The surface this binder covers belongs to AcnR, a transcriptional repressor from actinomycetes, whose family grips DNA through a helix-turn-helix fold. The patch is built mostly from helices, with loops filling the gaps, and its character is mixed. Tyrosines, a valine, an alanine and a proline offer places for nonpolar and aromatic side chains to rest. Around them lie positively charged lysine and arginine, and also several acidic residues that would repel an acid placed too close. Every structure here is computed, and so is every verdict on binding, which reflects how a structure prediction model judges the interface; nothing has been measured.

Target, AcnR: MATTTRGRPRSFDRGSALDAAARLFWERGYEGTSVRDLTERLGVEAPSLYRAFGDKRRLFEEAVAEYDRRYGGFIDLVLAEEGSATAVARRLLLEGPARYTRDGLPRGCLVVSGDAGTTNPEVAQYLSGLRAANVARVAERIRRDVASGALPDEVDPTALARFTLTALNGLAEAAREGVSADDLRAVGDVALRAWPAPATID
Starting binder, 83 residues: DEEREQYRAEYREFLDFLERLRAAKSRDERRELVEEYAERFEGAKNKAIKEALEIMAESDLLDEDVEDAVEAFQPWARAQLAR

Here is the predicted structure of the unmutated complex.
Amino acid sequence: MATTTRGRPRSFDRGSALDAAARLFWERGYEGTSVRDLTERLGVEAPSLYRAFGDKRRLFEEAVAEYDRRYGGFIDLVLAEEGSATAVARRLLLEGPARYTRDGLPRGCLVVSGDAGTTNPEVAQYLSGLRAANVARVAERIRRDVASGALPDEVDPTALARFTLTALNGLAEAAREGVSADDLRAVGDVALRAWPAPATID
Amino acid sequence: DEEREQYRAEYREFLDFLERLRAAKSRDERRELVEEYAERFEGAKNKAIKEALEIMAESDLLDEDVEDAVEAFQPWARAQLAR
């Protein structure tokens, strides 16, 4: 019973379908989105959806990847553009509010909110793994700056990274609750005060 | 005409499968139902039903999976039967 070899033309563009599914999951979460919601939104019948993606969980994971490619990638972009951990944190906390309140897009972040209320352990583990990877990448940058002397030796890189991403995720969730970009930025300013002053100041 | 009658019988049998799947209380029972009906449909001409059963054979068949599948496929199968 392995793969179907059905060669009929696709009734929908896969990329457009993934984008539409990603937006629905972003708005409602995994638990809040039924397969019927997906078939209706995508304009396809259930057999076509299942054939293209398998099941809802597999579709969700592909949709999260598509979300990340089209709308996300903010943390990775900032890490690539900034050399110092402090500059990374500043941009995440001060630019995140605008990213989470973009006109024409759902508020917040699918990676943060997508597993809300789910009892599916694979979905929960999938998103928690993505969130943990974000913490790890920020922690690595902090670790380099501690090693070089740009940050004080007493800084705990994992704890500071976790605090920073916890705050960032909290901004995403507050955006979903309707908090304005200006108010979110004020919270970001408060969170940034937890960061230490540079260790080496001339 | 005979082909059309066969398709109708297949959709009614698939609807029966969906009702039994929803009523099943364990993953083992659900797995047995999927396998039973996949075998029943091996010679069927209805490719969409055969594909649906093949996909369900690969599923974890958790309560969520079953509810989602029934809610998606039941209206579709009823609509096909009404044609």

Two binder helices do most of the work. On helix 3, the binder's Ala48 rests on the target's Pro47, Glu51 pairs with the target's Arg51, and Ile55 covers the target's Tyr50 and Gly54. On helix 4, Glu64 hydrogen-bonds to the target's Tyr30, Asp68 forms a salt bridge with the target's Lys56 and lies against its Val35, and Ala72 touches that same valine. Further along, Phe73 sits on the target's Ala46, Pro47 and Tyr50, while Trp76 covers Glu45 and Pro47 and hydrogen-bonds to Glu45. Two acids are less comfortable: the binder's Glu64 lies near the target's Glu31, and the loop residue Asp60 near its Glu122. This design is the first baseline, and each round changes whichever design is the baseline at that point.

Round 1 makes two swaps on helix 4, A69Y + F73S. Ala69 only grazes the target's Tyr50, whereas Phe73 lies across Ala46, Pro47 and Tyr50. One position gains an aromatic ring and the other gives one up. With A69Y + F73S, predicted binding deteriorates sharply versus the baseline, which stays in place. The model finds no placement it trusts, so there are no new contacts to read. Small, polar serine probably cannot replace phenylalanine's nonpolar cover, but the pair doesn't show which swap does the harm.

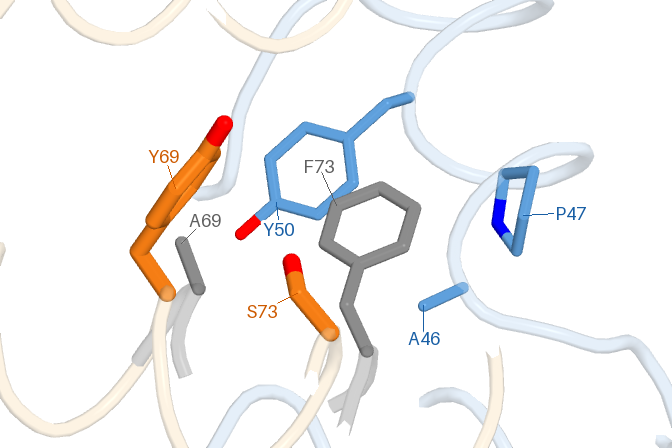
Close-up of A69Y and F73S, with the old side chains in gray, the new ones in orange and the target's Ala46, Pro47 and Tyr50 in blue. Here and below, any dashes link polar atoms that lie close in one sampled model; a bond that most other predictions lack is treated as absent in the text.

Round 2 is a single swap, A72E. The binder's Ala72 sits on helix 4 against the target's Val35, and glutamate is both larger and negatively charged. Per the model, A72E probably impairs recognition of the target, and severely, so the baseline is kept. The complex loses its confident arrangement. A likely reason is that a bulky charge suits a small nonpolar contact poorly.

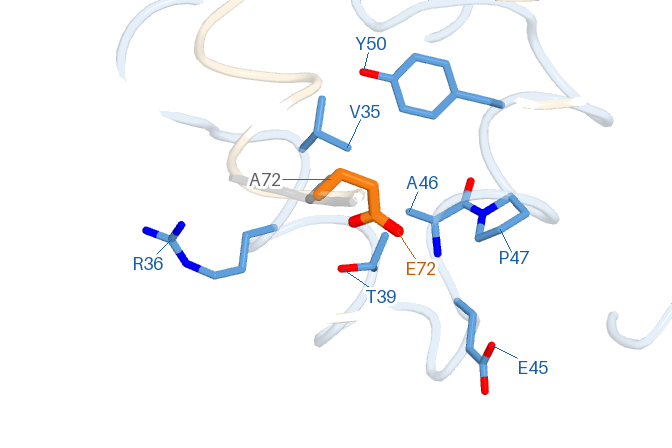
Close-up of A72E, laid onto the earlier pose, near the target's Val35, Ala46, Pro47 and Tyr50.

Round 3 moves to the far end of the helix 4 contact with W76E. The binder's Trp76 covers the target's Glu45 and Pro47 and also hydrogen-bonds to Glu45. The swap trades a broad aromatic side chain for an acid. Benchmarked against the baseline, the W76E variant ranks far lower for predicted binding and is dropped. No reliable pose remains. The loss of the large aromatic surface is the probable cause.

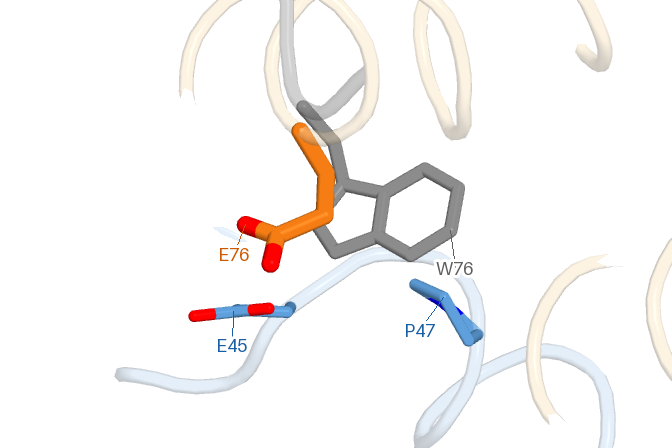
Close-up of W76E, laid onto the earlier pose, beside the target's Glu45 and Pro47.

Round 4 replaces two acids on helix 4, E64F + D68L. The binder's Glu64 hydrogen-bonds to the target's Tyr30 but lies near the like-charged Glu31. Asp68 pairs with the target's Lys56 and touches Val35. Both new side chains are nonpolar. With E64F + D68L, binding is predicted to deteriorate by a large margin versus the baseline, which remains. The model cannot settle the complex. Losing the negative charge that answers Lys56 may contribute, though the two swaps cannot be separated.

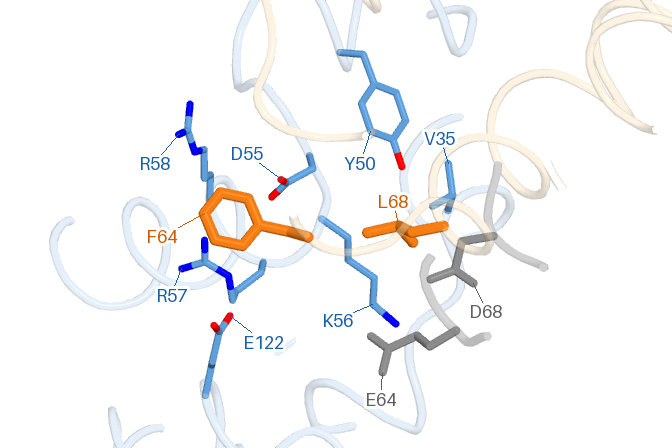
Close-up of E64F and D68L, with the target's Val35, Tyr50, Lys56 and Arg57 among the residues drawn.

Round 5 pairs a helix 3 swap with one on helix 4, E51M + F73D. The binder's Glu51 forms a salt bridge with the target's Arg51, and Phe73 rests on Ala46, Pro47 and Tyr50. Methionine removes a charge at the first position, and aspartate adds one at the second. Per the model, E51M + F73D probably impairs recognition of the target, again severely, and the baseline stands. Confidence in the pose is gone. A charged aspartate is a poor stand-in for an aromatic ring on a largely nonpolar spot, which may explain much of the loss, but E51M is not ruled out.

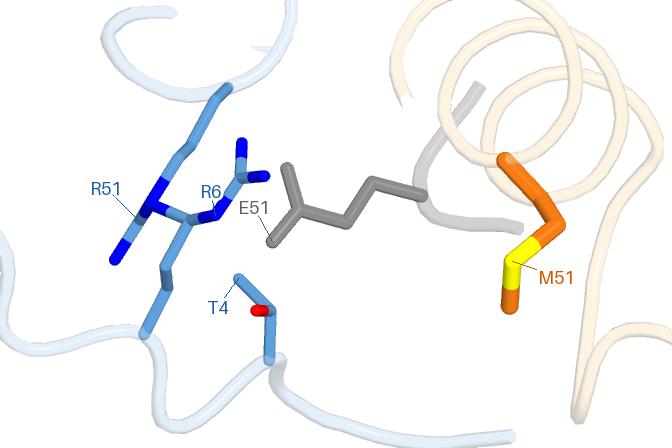
Close-up of E51M, laid onto the earlier pose, near the target's Thr4, Arg6 and Arg51.

Round 6 combines E35R + D65E. The binder's Glu35, on helix 2, and Asp65, on helix 4, both lack a steady contact with the target. The first swap reverses a charge, while the second keeps the acid and lengthens its side chain. Benchmarked against the baseline, the E35R + D65E variant ranks higher for predicted binding and becomes the new baseline. The pose shifts. Arg35 still has no steady contact, and Glu65 now lies near the target's Asp55, a like charge that should not help by itself. The contacts therefore leave the gain unexplained, and neither swap can claim it.

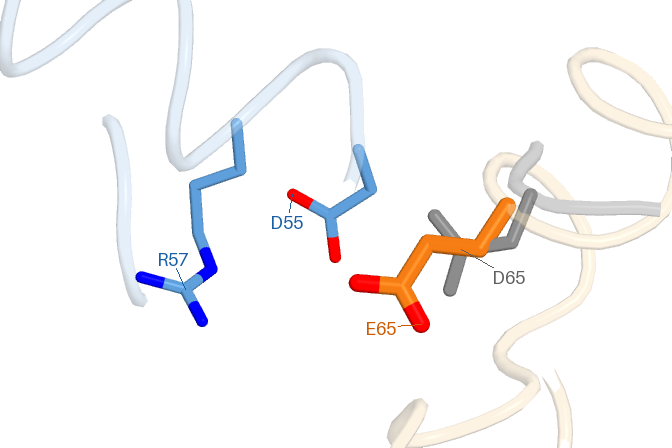
Close-up of D65E, with the target's Asp55 and Arg57.

Round 7 tries E58I + E65M. The binder's Glu58, near the end of helix 3, just brushes the target's Arg58, and Glu65 sits near the like-charged Asp55. Both swaps exchange an acid for a nonpolar side chain. With E58I + E65M, predicted binding deteriorates versus the baseline, which is retained. Ile58 still only brushes Arg58, while Met65 lies against Asp55. Elsewhere, the binder's Asp60 and Asp68 gain salt bridges with the target's Arg57 and Lys56. Those look favorable, so the contact list does not account for the lower ranking.

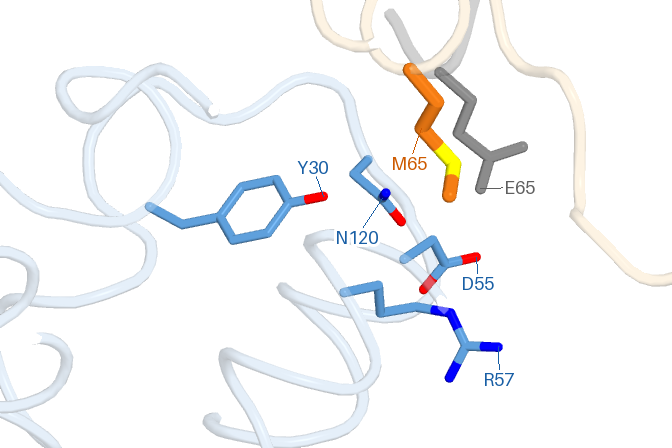
Close-up of E65M, with the target's Tyr30, Asp55, Arg57 and Asn120.

Round 8 is K45F, in a binder loop. Lys45 has no steady contact with the target, and the swap puts a large aromatic ring in place of a flexible positive charge. Per the model, K45F probably impairs recognition of the target, so the baseline does not change. Phe45 also finds no steady contact. At a distance, the binder's Glu64 loses both its hydrogen bond to the target's Tyr30 and its packing there. That fits a weaker interface, but how a change at 45 leads to it is unclear.

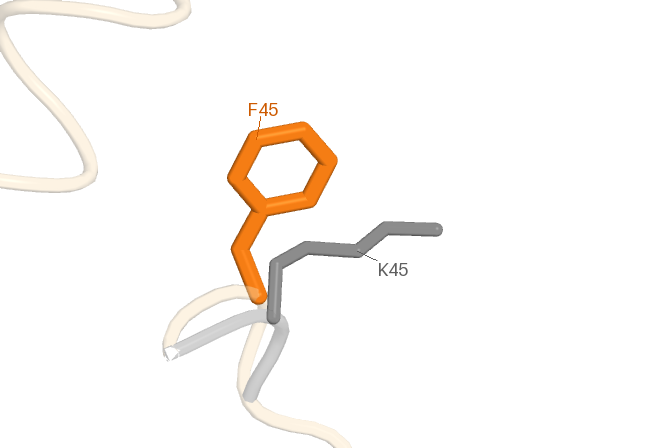
Close-up of K45F, with the old binder laid onto the new pose and no target residue close enough to be drawn.

Round 9 returns to helix 4 with W76I. The binder's Trp76 still covers the target's Glu45 and Pro47 and hydrogen-bonds to Glu45. Isoleucine stays nonpolar but is smaller and has no ring. Benchmarked against the baseline, the W76I variant ranks far lower for predicted binding and is set aside. The model gives no dependable pose. Being nonpolar is apparently not enough here, and the size and aromatic character of tryptophan probably matter.

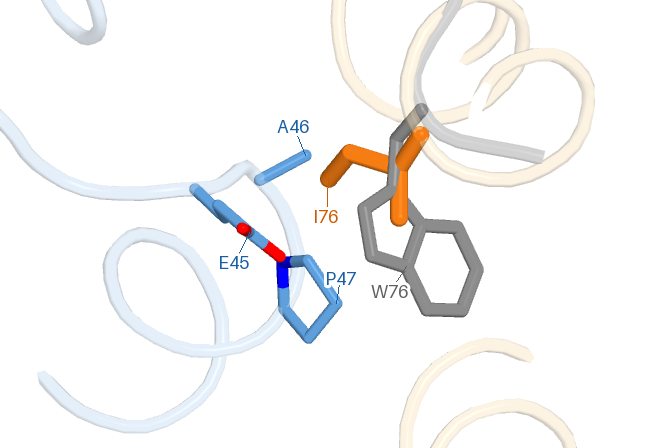
Close-up of W76I, laid onto the earlier pose, near the target's Glu45, Ala46 and Pro47.

Round 10 trims a helix 3 side chain with I55A. The binder's Ile55 packs against the target's Tyr50 and Gly54, and alanine is nonpolar too, but much smaller. With I55A, binding is predicted to improve over the baseline, and the variant takes its place. Ala55 keeps its contact with Tyr50. Around it, the binder's Glu51 settles against the target's Arg51, the backbone of Glu58 hydrogen-bonds to Arg58, and Asp60 forms a salt bridge with Arg57, while Glu64 loses its packing on Tyr30. Less bulk at 55 may let neighboring residues fit better.

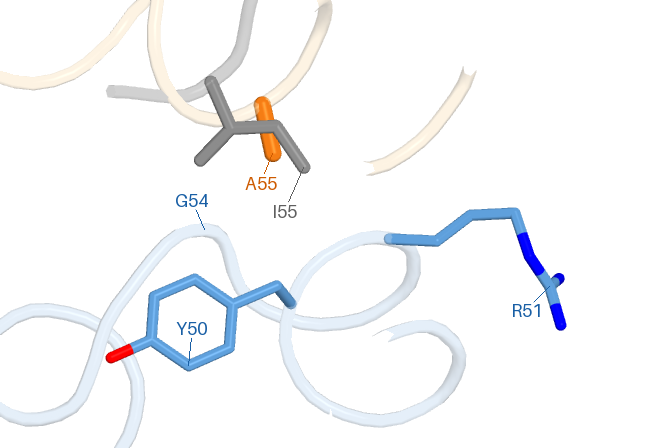
Close-up of I55A, with the target's Tyr50, Arg51 and Gly54.

Round 11 tests W76E again, now on the updated baseline. The binder's Trp76 has the same partners as before, packing on the target's Glu45 and Pro47 and hydrogen-bonding to Glu45. Per the model, W76E probably impairs recognition of the target, by a large margin, and the baseline holds. Once more no confident pose emerges. The changed surroundings do not rescue glutamate, which again suggests that the lost aromatic surface is hard to replace.

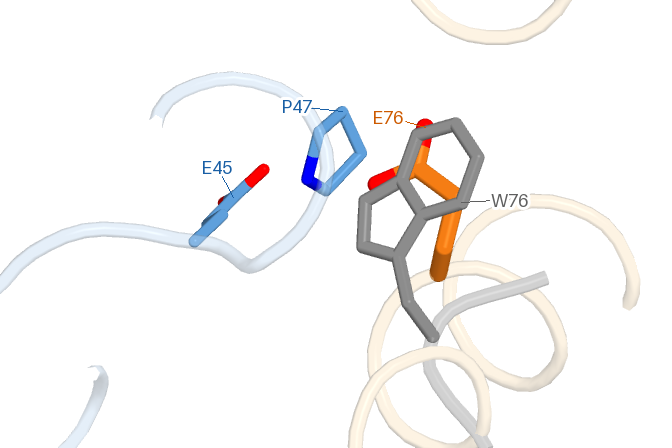
Close-up of W76E, with the target's Glu45 and Pro47.

Round 12 is Q80R, one helical turn beyond Trp76. The binder's Gln80 makes only slight contact with the target's Glu45. Arginine is longer and carries a positive charge. Benchmarked against the baseline, the Q80R variant ranks higher for predicted binding and is carried forward. Arg80 forms a salt bridge with Glu45, a natural match of opposite charges and the likely source of the gain. Other contacts rearrange: the binder's Asp60 leaves the target's Glu122 and packs on Arg57, though it now lies near Asp55, while Glu65 loses a salt bridge with Arg57 and Ala69 its packing on Tyr50.

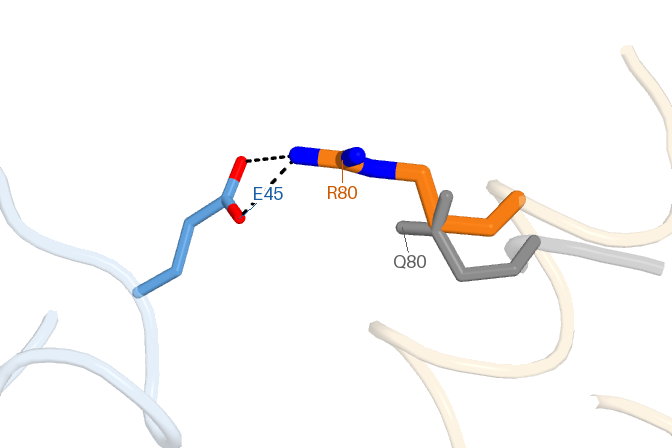
Close-up of Q80R, with the target's Glu45.

Round 13 changes two helix 4 positions, D68V + W76R. In the current baseline, the binder's Asp68 packs on the target's Ser34 and Val35, hydrogen-bonds to the backbone of Val35 and forms a salt bridge with Lys56. Trp76 keeps its place on Glu45 and Pro47. With D68V + W76R, predicted binding deteriorates sharply versus the baseline, which is kept. The pose can no longer be trusted. Valine cannot supply aspartate's charge, and arginine lacks tryptophan's aromatic surface; either loss, or both, could be responsible.

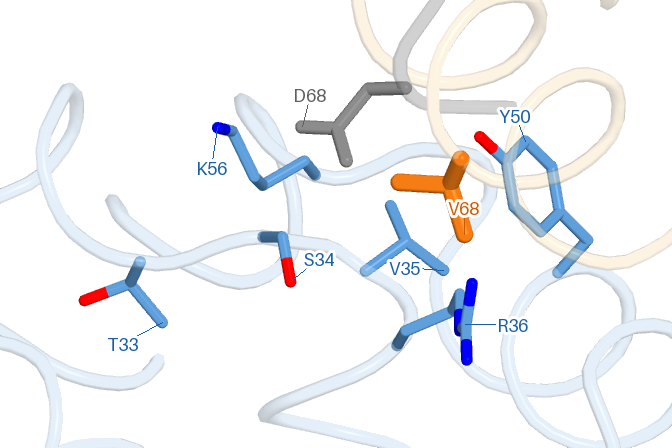
Close-up of D68V, laid onto the earlier pose, with the target's Ser34, Val35 and Lys56 among the residues drawn.

Round 14 is E65K. The binder's Glu65 now hydrogen-bonds to the target's Tyr30 and Asn120, and lysine reverses its charge. Per the model, E65K probably impairs recognition of the target, and severely, so the baseline stays. No settled arrangement survives. The likeliest reading is that a positive side chain cannot take over the acid's role between these two polar partners.

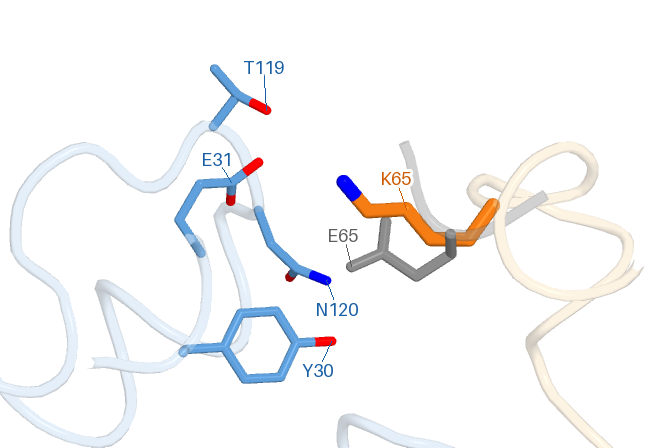
Close-up of E65K, with the target's Tyr30, Glu31, Thr119 and Asn120.

Round 15 joins E51G + A69M. The binder's Glu51 packs on the target's Arg51 and forms a salt bridge with it, while Ala69 just reaches Tyr50. The first swap removes a whole side chain, and the second adds a longer nonpolar one. Benchmarked against the baseline, the E51G + A69M variant ranks higher for predicted binding and becomes the baseline. Gly51 has no steady contact, but Met69 packs on Tyr50. That added nonpolar contact may outweigh the lost salt bridge, although the swaps are not tested apart.

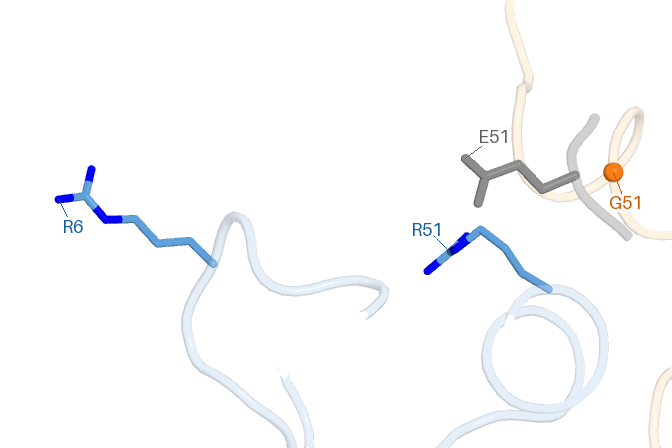
Close-up of E51G, with the target's Arg6 and Arg51.

Round 16 puts a shorter acid at the tryptophan position with W76D. The binder's Trp76 is still packed on the target's Glu45 and Pro47 and hydrogen-bonded to Glu45. With W76D, binding is predicted to deteriorate greatly versus the baseline, which is unchanged. The model again loses its confident pose. Aspartate is small and charged, so it probably leaves the space under tryptophan's ring system uncovered.

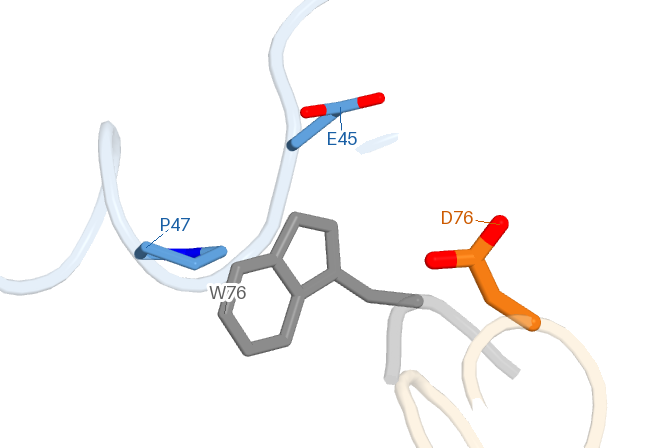
Close-up of W76D, laid onto the earlier pose, beside the target's Glu45 and Pro47.

Round 17 makes D68A + R80Q. The binder's Asp68 holds the target's Lys56 through a salt bridge, touches Ser34 and Val35, and hydrogen-bonds to the backbone of Val35. Arg80 pairs with Glu45. Both swaps remove a charge. Per the model, D68A + R80Q probably impairs recognition of the target, by a wide margin, and the baseline remains. No reliable pose is left. Two charge pairings disappear together, which plausibly accounts for the damage without showing how much each one matters.

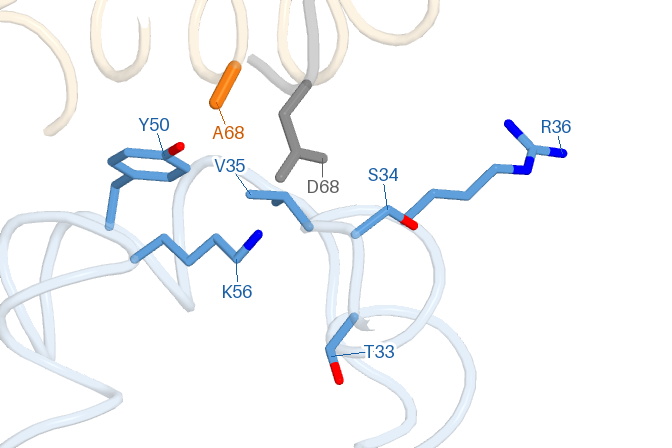
Close-up of D68A, with the target's Ser34, Val35 and Lys56 among the residues drawn.

Round 18 uses gentler replacements, E58Q + D68Q. The binder's Glu58 only skims the target's Asp55 and Arg58, while Asp68 keeps the full set of contacts described in the previous round. Glutamine is polar but uncharged. Benchmarked against the baseline, the E58Q + D68Q variant ranks far lower for predicted binding and is not adopted. Gln68 still packs on Lys56, but the salt bridge and the contacts with Ser34 and Val35 are gone. The binder's Asp60 also drifts back toward the target's Glu122 and loses its contacts with Arg57 and Asn120. Polarity without charge seems insufficient at 68, with the caution that E58Q comes along.

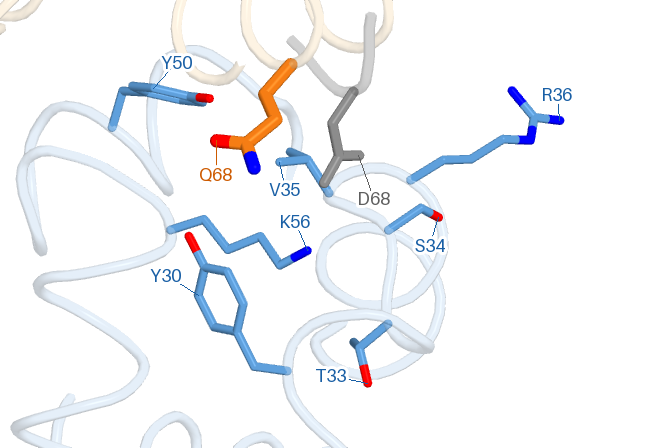
Close-up of D68Q, with the target's Tyr30, Ser34, Val35 and Lys56 among the residues drawn.

The overall best is therefore the design from round 15. It carries E35R, E51G, I55A, D65E, A69M and Q80R, and it is predicted to bind far better than the starting binder, with a confident modelled interface.

Final binder: DEEREQYRAEYREFLDFLERLRAAKSRDERRELVREYAERFEGAKNKAIKGALEAMAESDLLDEEVEDMVEAFQPWARARLAR

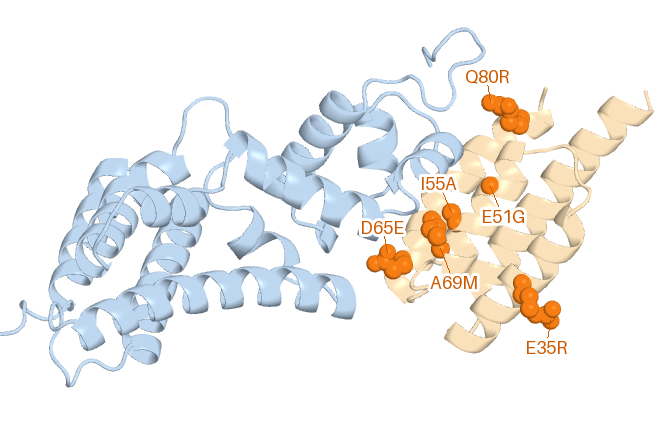
The whole final complex, with the target in pale blue, the binder in pale orange and the side chains that differ from the start as orange spheres.

What this target wants, as far as the predictions favor anything, is a helix 4 that combines nonpolar cover with well-placed charge. The clearest demand is at binder position 76, over the target's Glu45 and Pro47. Glutamate, aspartate and isoleucine each fail there as lone swaps, so keep the large aromatic tryptophan; other aromatics remain untested. At 73, phenylalanine suits the target's Ala46, Pro47 and Tyr50, and serine and aspartate both accompany large losses, though never alone. At 72, keep a small nonpolar residue against Val35 and avoid glutamate.

Charge needs equal care. At 68, aspartate answers the target's Lys56, and leucine, valine, alanine and glutamine all coincide with large losses, always beside another swap. At 65, glutamate is favored near Tyr30 and Asn120: lysine alone is strongly disfavored, and methionine does worse in a pair. At 80, arginine is a good match for the target's Glu45.

Around the target's Tyr50, size matters. Alanine is preferred to isoleucine at 55, and methionine at 69 appears in a better design, while tyrosine at 69 appears only in a failed pair. The salt bridge from position 51 seems dispensable, since glycine is tolerated there alongside A69M. Finally, a residue without contacts is not automatically free to change: K45F is predicted to weaken binding without touching the target at all.